Side-chain replacements in a minibinder against a methoxy-polyprenyl-benzoquinol methylase

The target was 2-methoxy-6-polyprenyl-1,4-benzoquinol methylase, mitochondrial, from Methanosarcinales archaeon ANME-1 ERB7, possibly represented by a single domain.

Target sequence: MIDKLSWNGEGKALDIGTGSGGCAIKVAKKFPNSKVMGIDYWGKAWSYSIEVCEKNATAEGVGERTNFQKASAADLPFDDGEFDVAVSNFVFHEVRDAKAKREVVQEALRVLKNGGAFSFQDLFLSEKIYGEIEDLLKTIRDWGIEEVHFTNTADLVNISRILRIPGMLGEIGIIYGKK

Starting binder sequence: MTLAEELKKAFKEFIEMVKYLIKLKKNSDDPDSEEAREEFIEEIKNARRFFKRRLLTIIIDSAKQ

A model of the two together, with the target as the first chain:
């Protein structure tokens, strides 16, 4: 999903739900002039989880350009328009603090600069979680987002055939564009 | 790295987190208290959630290649 970013690599990126730093590190490696902030809730072991992220980032040669912080995706501790890029990978549907997962998408876009790029991968085809996909995309555009695109994860058929995981894999997609 | 190598690394990371959480509870002020038990259970649930997300990420990334 990082390949969907239309970005020159200059400035600051946010990885929402960074886990062990995976997506943040990938962004930092793909964009050598970027700085990346990774956030996650991590629970009570958050200091250990930050140390894991930092160790992983250092091991990949990007420790000086990555930072990691405890935060909730439902209420990001950042100003409007603070980041040039926002990414998230398979996180938004899990955010327990939010009653409506569309609000988590909106919060992620709040901290993105006008003209900033985004790429979010999640269970966006789940009508239980997000409602009808075309209505979701229209809602995002109605928030004032200039470019909103959607695609399925293209090779899920191969994974579904091997692993027999039809429900969840069929609901995965990428919402990407520019604010 | 292969799909198998990434899965093995993810599982190792999960096991190390569980070991850390066991040590954290063992070294707490009152490891047998109800509070310590409840915190441990919540942290184990968090570790499981991160592991599941890690696995799905590996699977999804493998599908794009």
């Amino acid at each position: 999903m990082i390949d969907k970013l239309s970005w020159n690599g200059e400035g600051k990126a946010l990885d929402i739900g960074t886990g062990s730093g995976g997506c943040a590190i990938k962004v930092a490696k793909k964009f050598p002039n970027s700085k990346v902030m990774g956030i996650d809730y991590w629970g009570k072991a958050w200091s250990y989880s930050i140390e894991v992220c930092e160790k992983n980032a250092t091991a990949e040669g990007v420790g000086e350009r990555t930072n990691f912080q405890k935060a909730s995706a439902a209420d990001l501790p950042f100003d409007d328009g603070e980041f040039d890029v926002a990414v998230s990978n398979f996180v938004f549907h899990e955010v327990r603090d939010a009653k409506a997962k569309r609000e988590v998408v909106q919060e992620a876009l709040r901290v993105l600069k006008n003209g900033g790029a985004f790429s979010f991968q999640d269970l966006f085809l789940s009508e239980k979680i997000y409602g009808e996909i075309e209505d979701l995309l229209k809602t995002i555009r109605d928030w004032g987002i200039e470019e909103v695109h959607f695609t399925n994860t293209a090779d899920l058929v191969n994974i579904s055939r091997i692993l027999r995981i039809p429900g969840m894999l069929g609901e995965i997609g990428i919402i990407y564009g520019k604010k | 790295m292969t799909l198998a190598e990434e899965l093995k690394k993810a599982f190792k990371e999960f096991i190390e987190m569980v070991k850390y959480l066991i040590k954290l509870k063992k070294n707490s002020d009152d490891p047998d208290s109800e509070e310590a038990r409840e915190e441990f259970i919540e942290e184990i649930k968090n570790a499981r959630r991160f592991f599941k997300r890690r696995l799905l990420t590996i699977i999804i990334d493998s599908a794009k290649q």

All structures and binding effects described here were computed rather than measured.

The binder variant Tyr20Leu/Glu42Asp/Leu56Lys/Ile60Glu ranked worse than its parent, the starting design, and was dropped. In the parent, Tyr20 lay against target Tyr48, Glu42 formed a salt bridge with target Arg96, and Leu56 and Ile60 both met target Phe90. The variant could not be placed reliably. Putting charges beside that aromatic ring was a plausible cause, though the other replacements may have contributed.

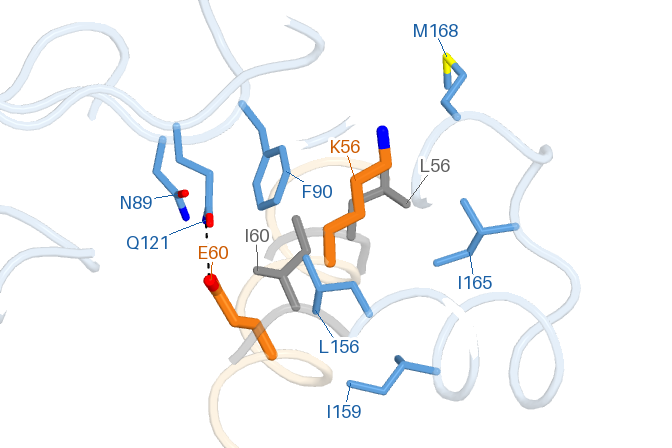
Ile60Glu and Leu56Lys near target Phe90, Leu156 and Met168, with old side chains in gray, new ones in orange and target residues in blue. Each close-up shows one of several predicted models, with close polar atoms joined by dashes; the text follows the consensus of the predictions, so the two can differ.

Arg53Leu/Ile60Val left computed binding about level, and the parent was kept. Leu53 touched target Glu94 but gave up the arginine's salt bridge to target Asp40, its hydrogen bond to the Gly17 backbone and its packing against Phe90 and Val91. Val60 retained target Phe90 and added Leu156, while binder Asn46 gained a hydrogen bond to the target Trp42 backbone. Gains and losses may have cancelled.

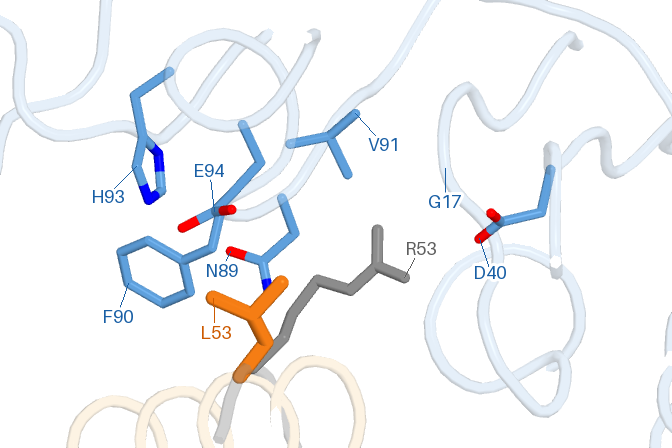
Arg53Leu near target Gly17, Asp40, Phe90, Val91 and Glu94.

Tyr20Phe/Glu39Ala/Glu42Asp/Ile60Leu came out behind in the prediction and was discarded. Alanine could not preserve the salt bridge from binder Glu39 to target Lys44, and the shorter Asp42 may have struggled to reach target Arg96. With no dependable model of the complex, these effects could not be separated from the subtler changes at positions 20 and 60.

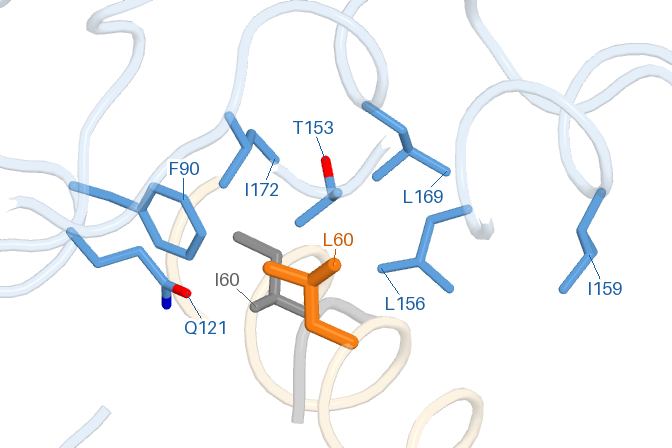
Ile60Leu near target Phe90, Thr153, Leu156 and Ile172.

Asn46Leu/Ala63Leu was predicted to be advantageous and became the parent. Both replacements lay in the binder's second helix. Position 46 remained peripheral, grazing target Trp42 and Gly43 where it had grazed Gly43 and Arg96. Leu63 rested against target Val157, whereas the alanine had met Ile159. A larger nonpolar side chain probably suited this hydrophobic stretch, although it was not tested alone.

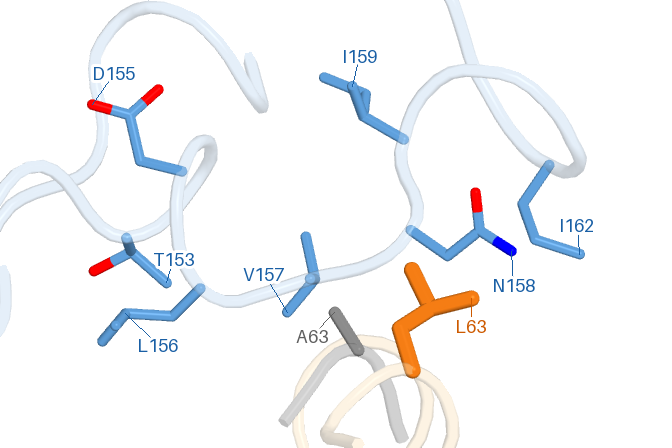
Ala63Leu near target Leu156, Val157 and Ile159.

Computed binding went down sharply with Glu43Leu/Leu46Trp/Leu56Phe, which was not retained and gave no reliable bound structure. Binder Glu43 had lain along target Gly43 and Lys44 and hydrogen-bonded to the Lys44 backbone, something a leucine side chain cannot do. Binder Leu56 had nestled among target Phe90, Met168 and Ile172. Lost polarity at 43 or added bulk at 46 and 56 could each have been responsible.

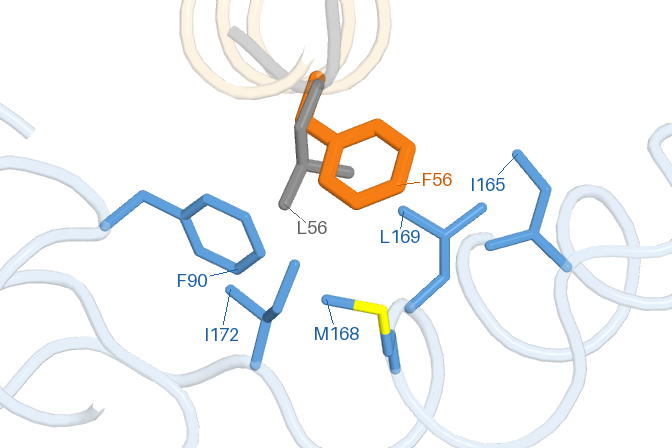
Leu56Phe near target Phe90, Met168 and Ile172.

Arg49Gly/Thr57Ala was predicted to be tolerated, without displacing the parent. Gly49 lost most of the arginine's contact with target Glu94 but also removed a positive charge from beside target Arg96. Ala57 exchanged the threonine's hydrogen bond to target Asn89 for packing against Phe90. Neither original side chain appeared essential, though new hydrogen bonds from binder Lys9 to target Asn56 and binder Arg54 to target Ser20 may have compensated.

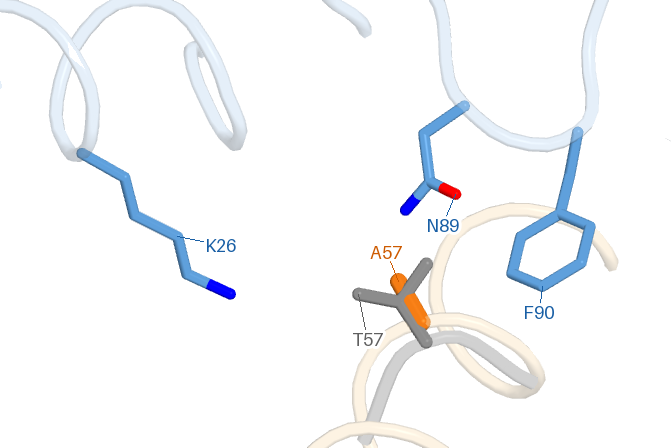
Thr57Ala near target Lys26, Asn89 and Phe90.

Met17Gln/Leu56Trp ranked worse and was set aside. In the binder's first helix, Gln17 kept the methionine's contact with target Tyr48 but lost Ala45. Trp56 still met target Phe90 and Met168, with Leu169 taking the place of Ile172. A polar amide may have suited the first site poorly, or the indole may have been too large for the second.

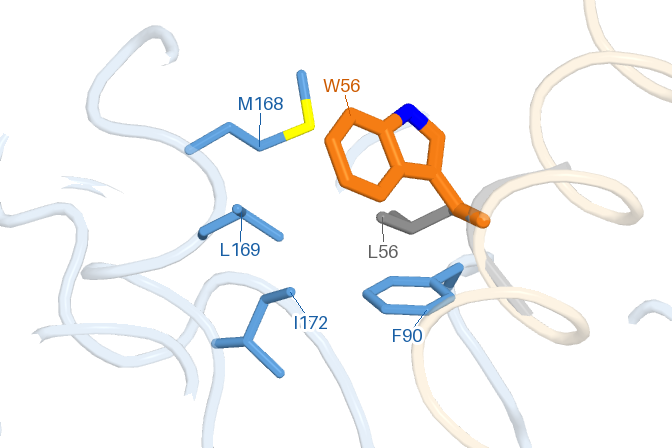
Leu56Trp near target Phe90, Met168, Leu169 and Ile172.

Arg49His/Arg53Gln was predicted to be damaging, so the parent stood. His49 maintained contact with target Glu94. Gln53, shorter and uncharged, lost the bonds to target Asp40 and Gly17 and only brushed Phe90 and Val91. Since position 49 had accepted glycine, the replacement at 53 was the likelier cause. Leucine had been tolerated there, but it had found another contact and was accompanied by Val60.

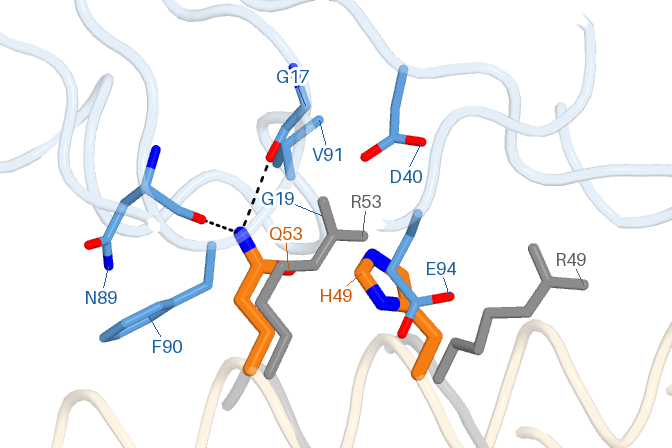
Arg53Gln and Arg49His near target Gly17, Asp40, Phe90, Val91 and Glu94.

With Phe50Asn/Ile60Val, computed binding went up, and the variant became the parent. Asn50 surrendered the phenylalanine's packing against target Asp40 and Trp42, retaining only a faint contact with the latter. Val60 kept target Phe90 and met Leu156 instead of Thr153, Leu169 and Ile172. Binder Lys9 gained a hydrogen bond to target Asn56. The contacts did not clearly explain the gain, though smaller side chains may have let the helix sit more comfortably.

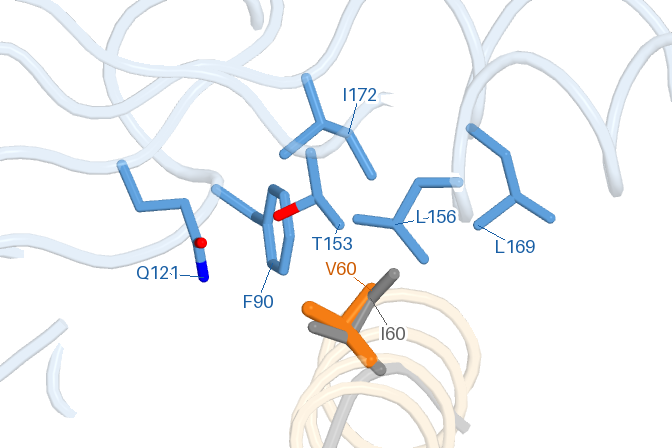
Ile60Val near target Phe90, Thr153, Leu156, Leu169 and Ile172.

Glu13Asn/Glu43Asp fell behind in the prediction and was not kept. Binder Glu13 had hydrogen-bonded to target Ser20 and Asn56, whereas Asn13 made no stable contact, and the bond from binder Lys9 to target Asn56 also disappeared. Asp43 held on to target Lys44 and its backbone but no longer covered Gly43. Both side chains were a carbon shorter, suggesting that reach mattered.

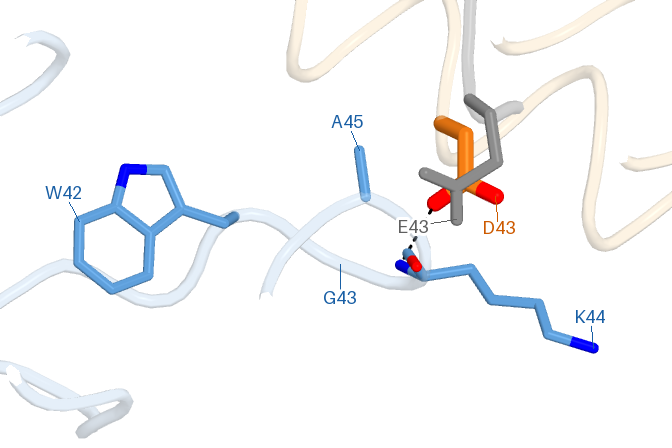
Glu43Asp near target Gly43, Lys44 and Ala45.

Tyr20His/Leu24Met/Thr57Gly ranked better and was carried forward. His20 stayed against target Tyr48 but released Ala45, which was taken up by Met24, where leucine had made no lasting contact. The flexible methionine plausibly extended the first helix's coverage of this loop. Gly57 lost the hydrogen bond to target Asn89 and only skimmed Asn89 and Phe90, again suggesting that this bond was dispensable.

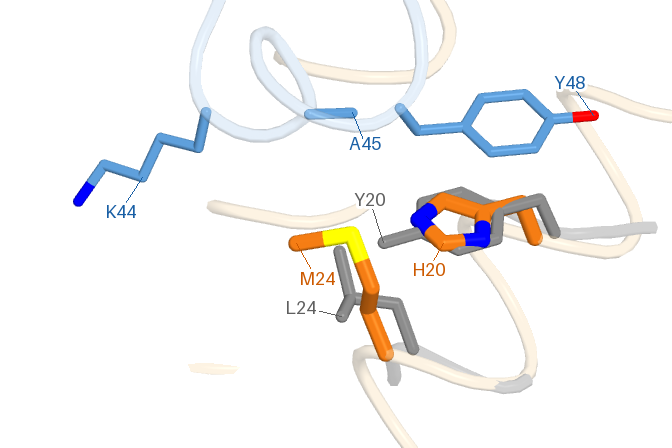
Tyr20His and Leu24Met near target Lys44, Ala45 and Tyr48.

The prediction was essentially unchanged by Glu16Asp/Glu43Asn, and the parent remained. Binder position 16 was marginal to target Tyr48 with either acid. Asn43 preserved the hydrogen bond to the target Lys44 backbone, although its packing against Gly43 and Lys44 was lost, as was the salt bridge from binder Glu39 to Lys44. Position 43 therefore seemed to need neither a charge nor the full length of glutamate in this setting.

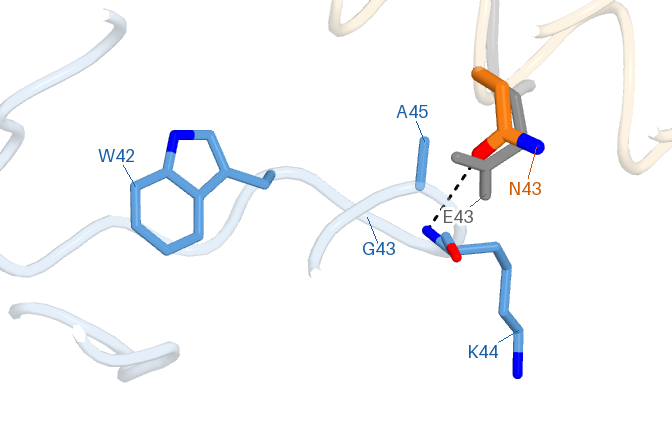
Glu43Asn near target Gly43, Lys44 and Ala45.

Arg53Leu/Leu56Phe ranked far worse and was rejected. Leu53 again traded the salt bridge to target Asp40 and the packing against Phe90 and Val91 for contact with Glu94. Phe56 added target Leu169 and Ile172 to Phe90 and Met168, but binder residues 43, 46 and 60 lost their contacts with target Gly43, Tyr41 and Leu156, respectively. Because Leu53 had been tolerated in an earlier parent, suspicion fell on the phenyl ring, which may have displaced the helix, or on the combination.

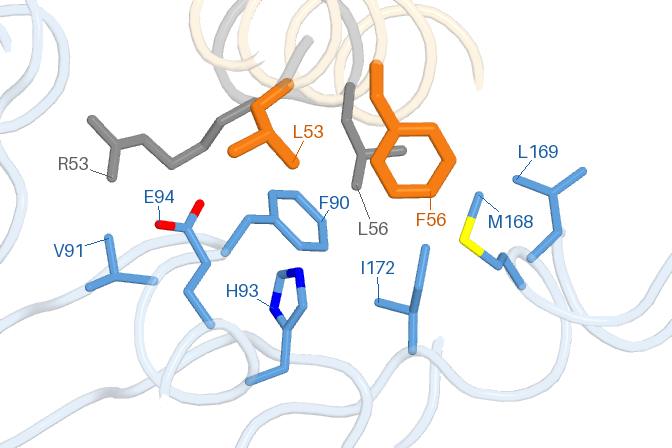
Arg53Leu and Leu56Phe near target Phe90, Val91, Glu94, Met168 and Ile172.

Asn50Gln/Arg54Glu came out ahead in the prediction and became the parent. Gln50 kept the asparagine's contact with target Gly19 and added a hydrogen bond to Ser20, presumably because the extra methylene brought the amide within range. Position 54 had only slight contact with target Ser20 before and after, so any contribution from the charge reversal was unclear.

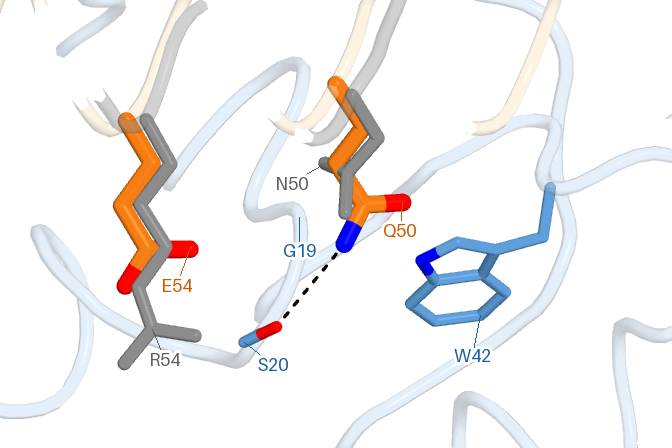
Asn50Gln and Arg54Glu near target Gly19, Ser20 and Trp42.

Glu13Gln/Met17Leu/Arg49Asn/Lys64Thr raised computed binding and was adopted. Gln13, matching glutamate in length, kept the hydrogen bonds to target Ser20 and Asn56, and Leu17 maintained contact with target Tyr48. Asn49 largely withdrew from target Glu94. Thr64 lost the lysine's hydrogen bond to target Gln121 but lay against Leu156 as well as Thr153. A compact side chain may have suited the end of the helix, but no single replacement could be credited.

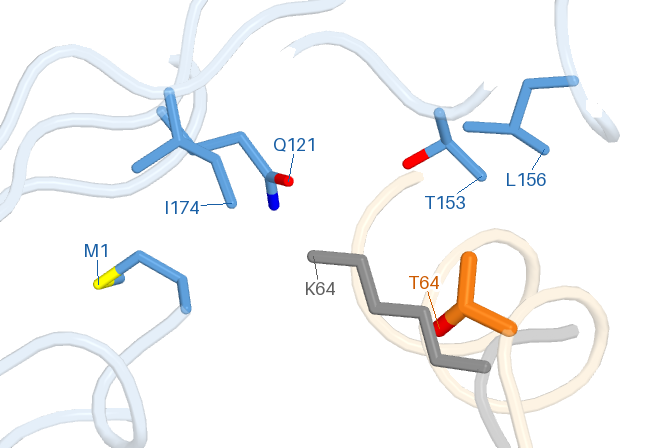
Lys64Thr near target Gln121, Thr153 and Leu156.

Glu43Asp/Leu56Val was predicted to be severely damaging and was dropped. Asp43 again kept target Lys44 but lost Gly43, while Val56 still touched target Phe90. Elsewhere, binder Thr64 left target Thr153 and Leu156, binder Arg53 left target Glu94, which paired with binder Lys52, and binder Arg48 approached the like-charged target Arg96. The second helix may have shifted, perhaps because valine is shorter and less favorable in helices than leucine, although Asp43 could have shared responsibility.

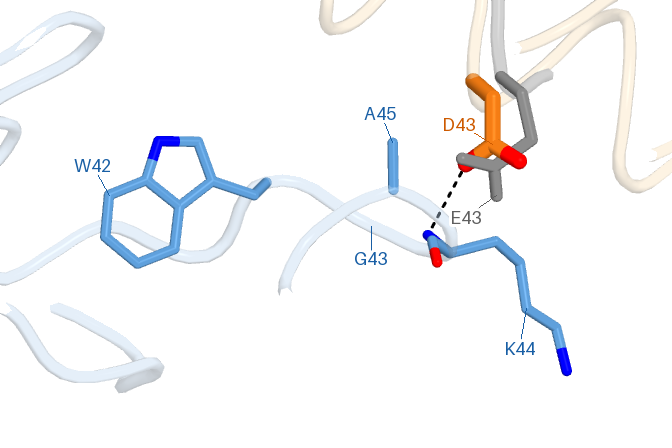
Glu43Asp near target Trp42, Gly43 and Lys44.

The best design was thus the one produced by Glu13Gln/Met17Leu/Arg49Asn/Lys64Thr, which inherited Tyr20His, Leu24Met, Asn46Leu, Asn50Gln, Arg54Glu, Thr57Gly, Ile60Val and Ala63Leu. It ranked far better than the starting design, and its interface was predicted with confidence.

Final binder sequence: MTLAEELKKAFKQFIELVKHLIKMKKNSDDPDSEEAREEFIEEIKLARNQFKRELLGIIVDSLTQ

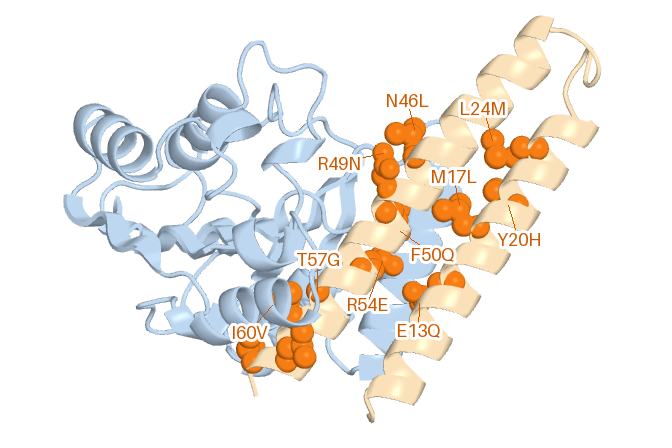
The final complex, with the target in pale blue, the binder in pale orange and side chains that differ from the start as orange spheres.

Overall, the predictions favored moderately sized aliphatic side chains along the binder's second helix: Leu56 against target Phe90, Val60 against Phe90 and Leu156, and Leu63 against Leu156 and Ile159, with Thr64 covering Thr153 and Leu156. Binder Arg53 bridged to target Asp40 and Glu94 while lying against Phe90 and Val91, and binder Asp61 paired with target Lys26. Around target Ser20, the models favored polar side chains with enough reach to hydrogen-bond, namely Gln13, Gln50 and, in the final model, Glu54. Binder Glu39, Glu43 and Met24 engaged target Lys44, binder Leu46 met target Tyr41, and binder Leu17 and His20 covered target Tyr48. Binder positions 49 and 57 accepted small residues.

The predictions argued most consistently against replacing binder Leu56, since every variant with a charged, aromatic or shorter residue there ranked worse. They also cautioned against a shorter side chain at 13, aspartate or leucine at 43, and glutamine at 53. Because every variant combined replacements, these preferences remained inferences.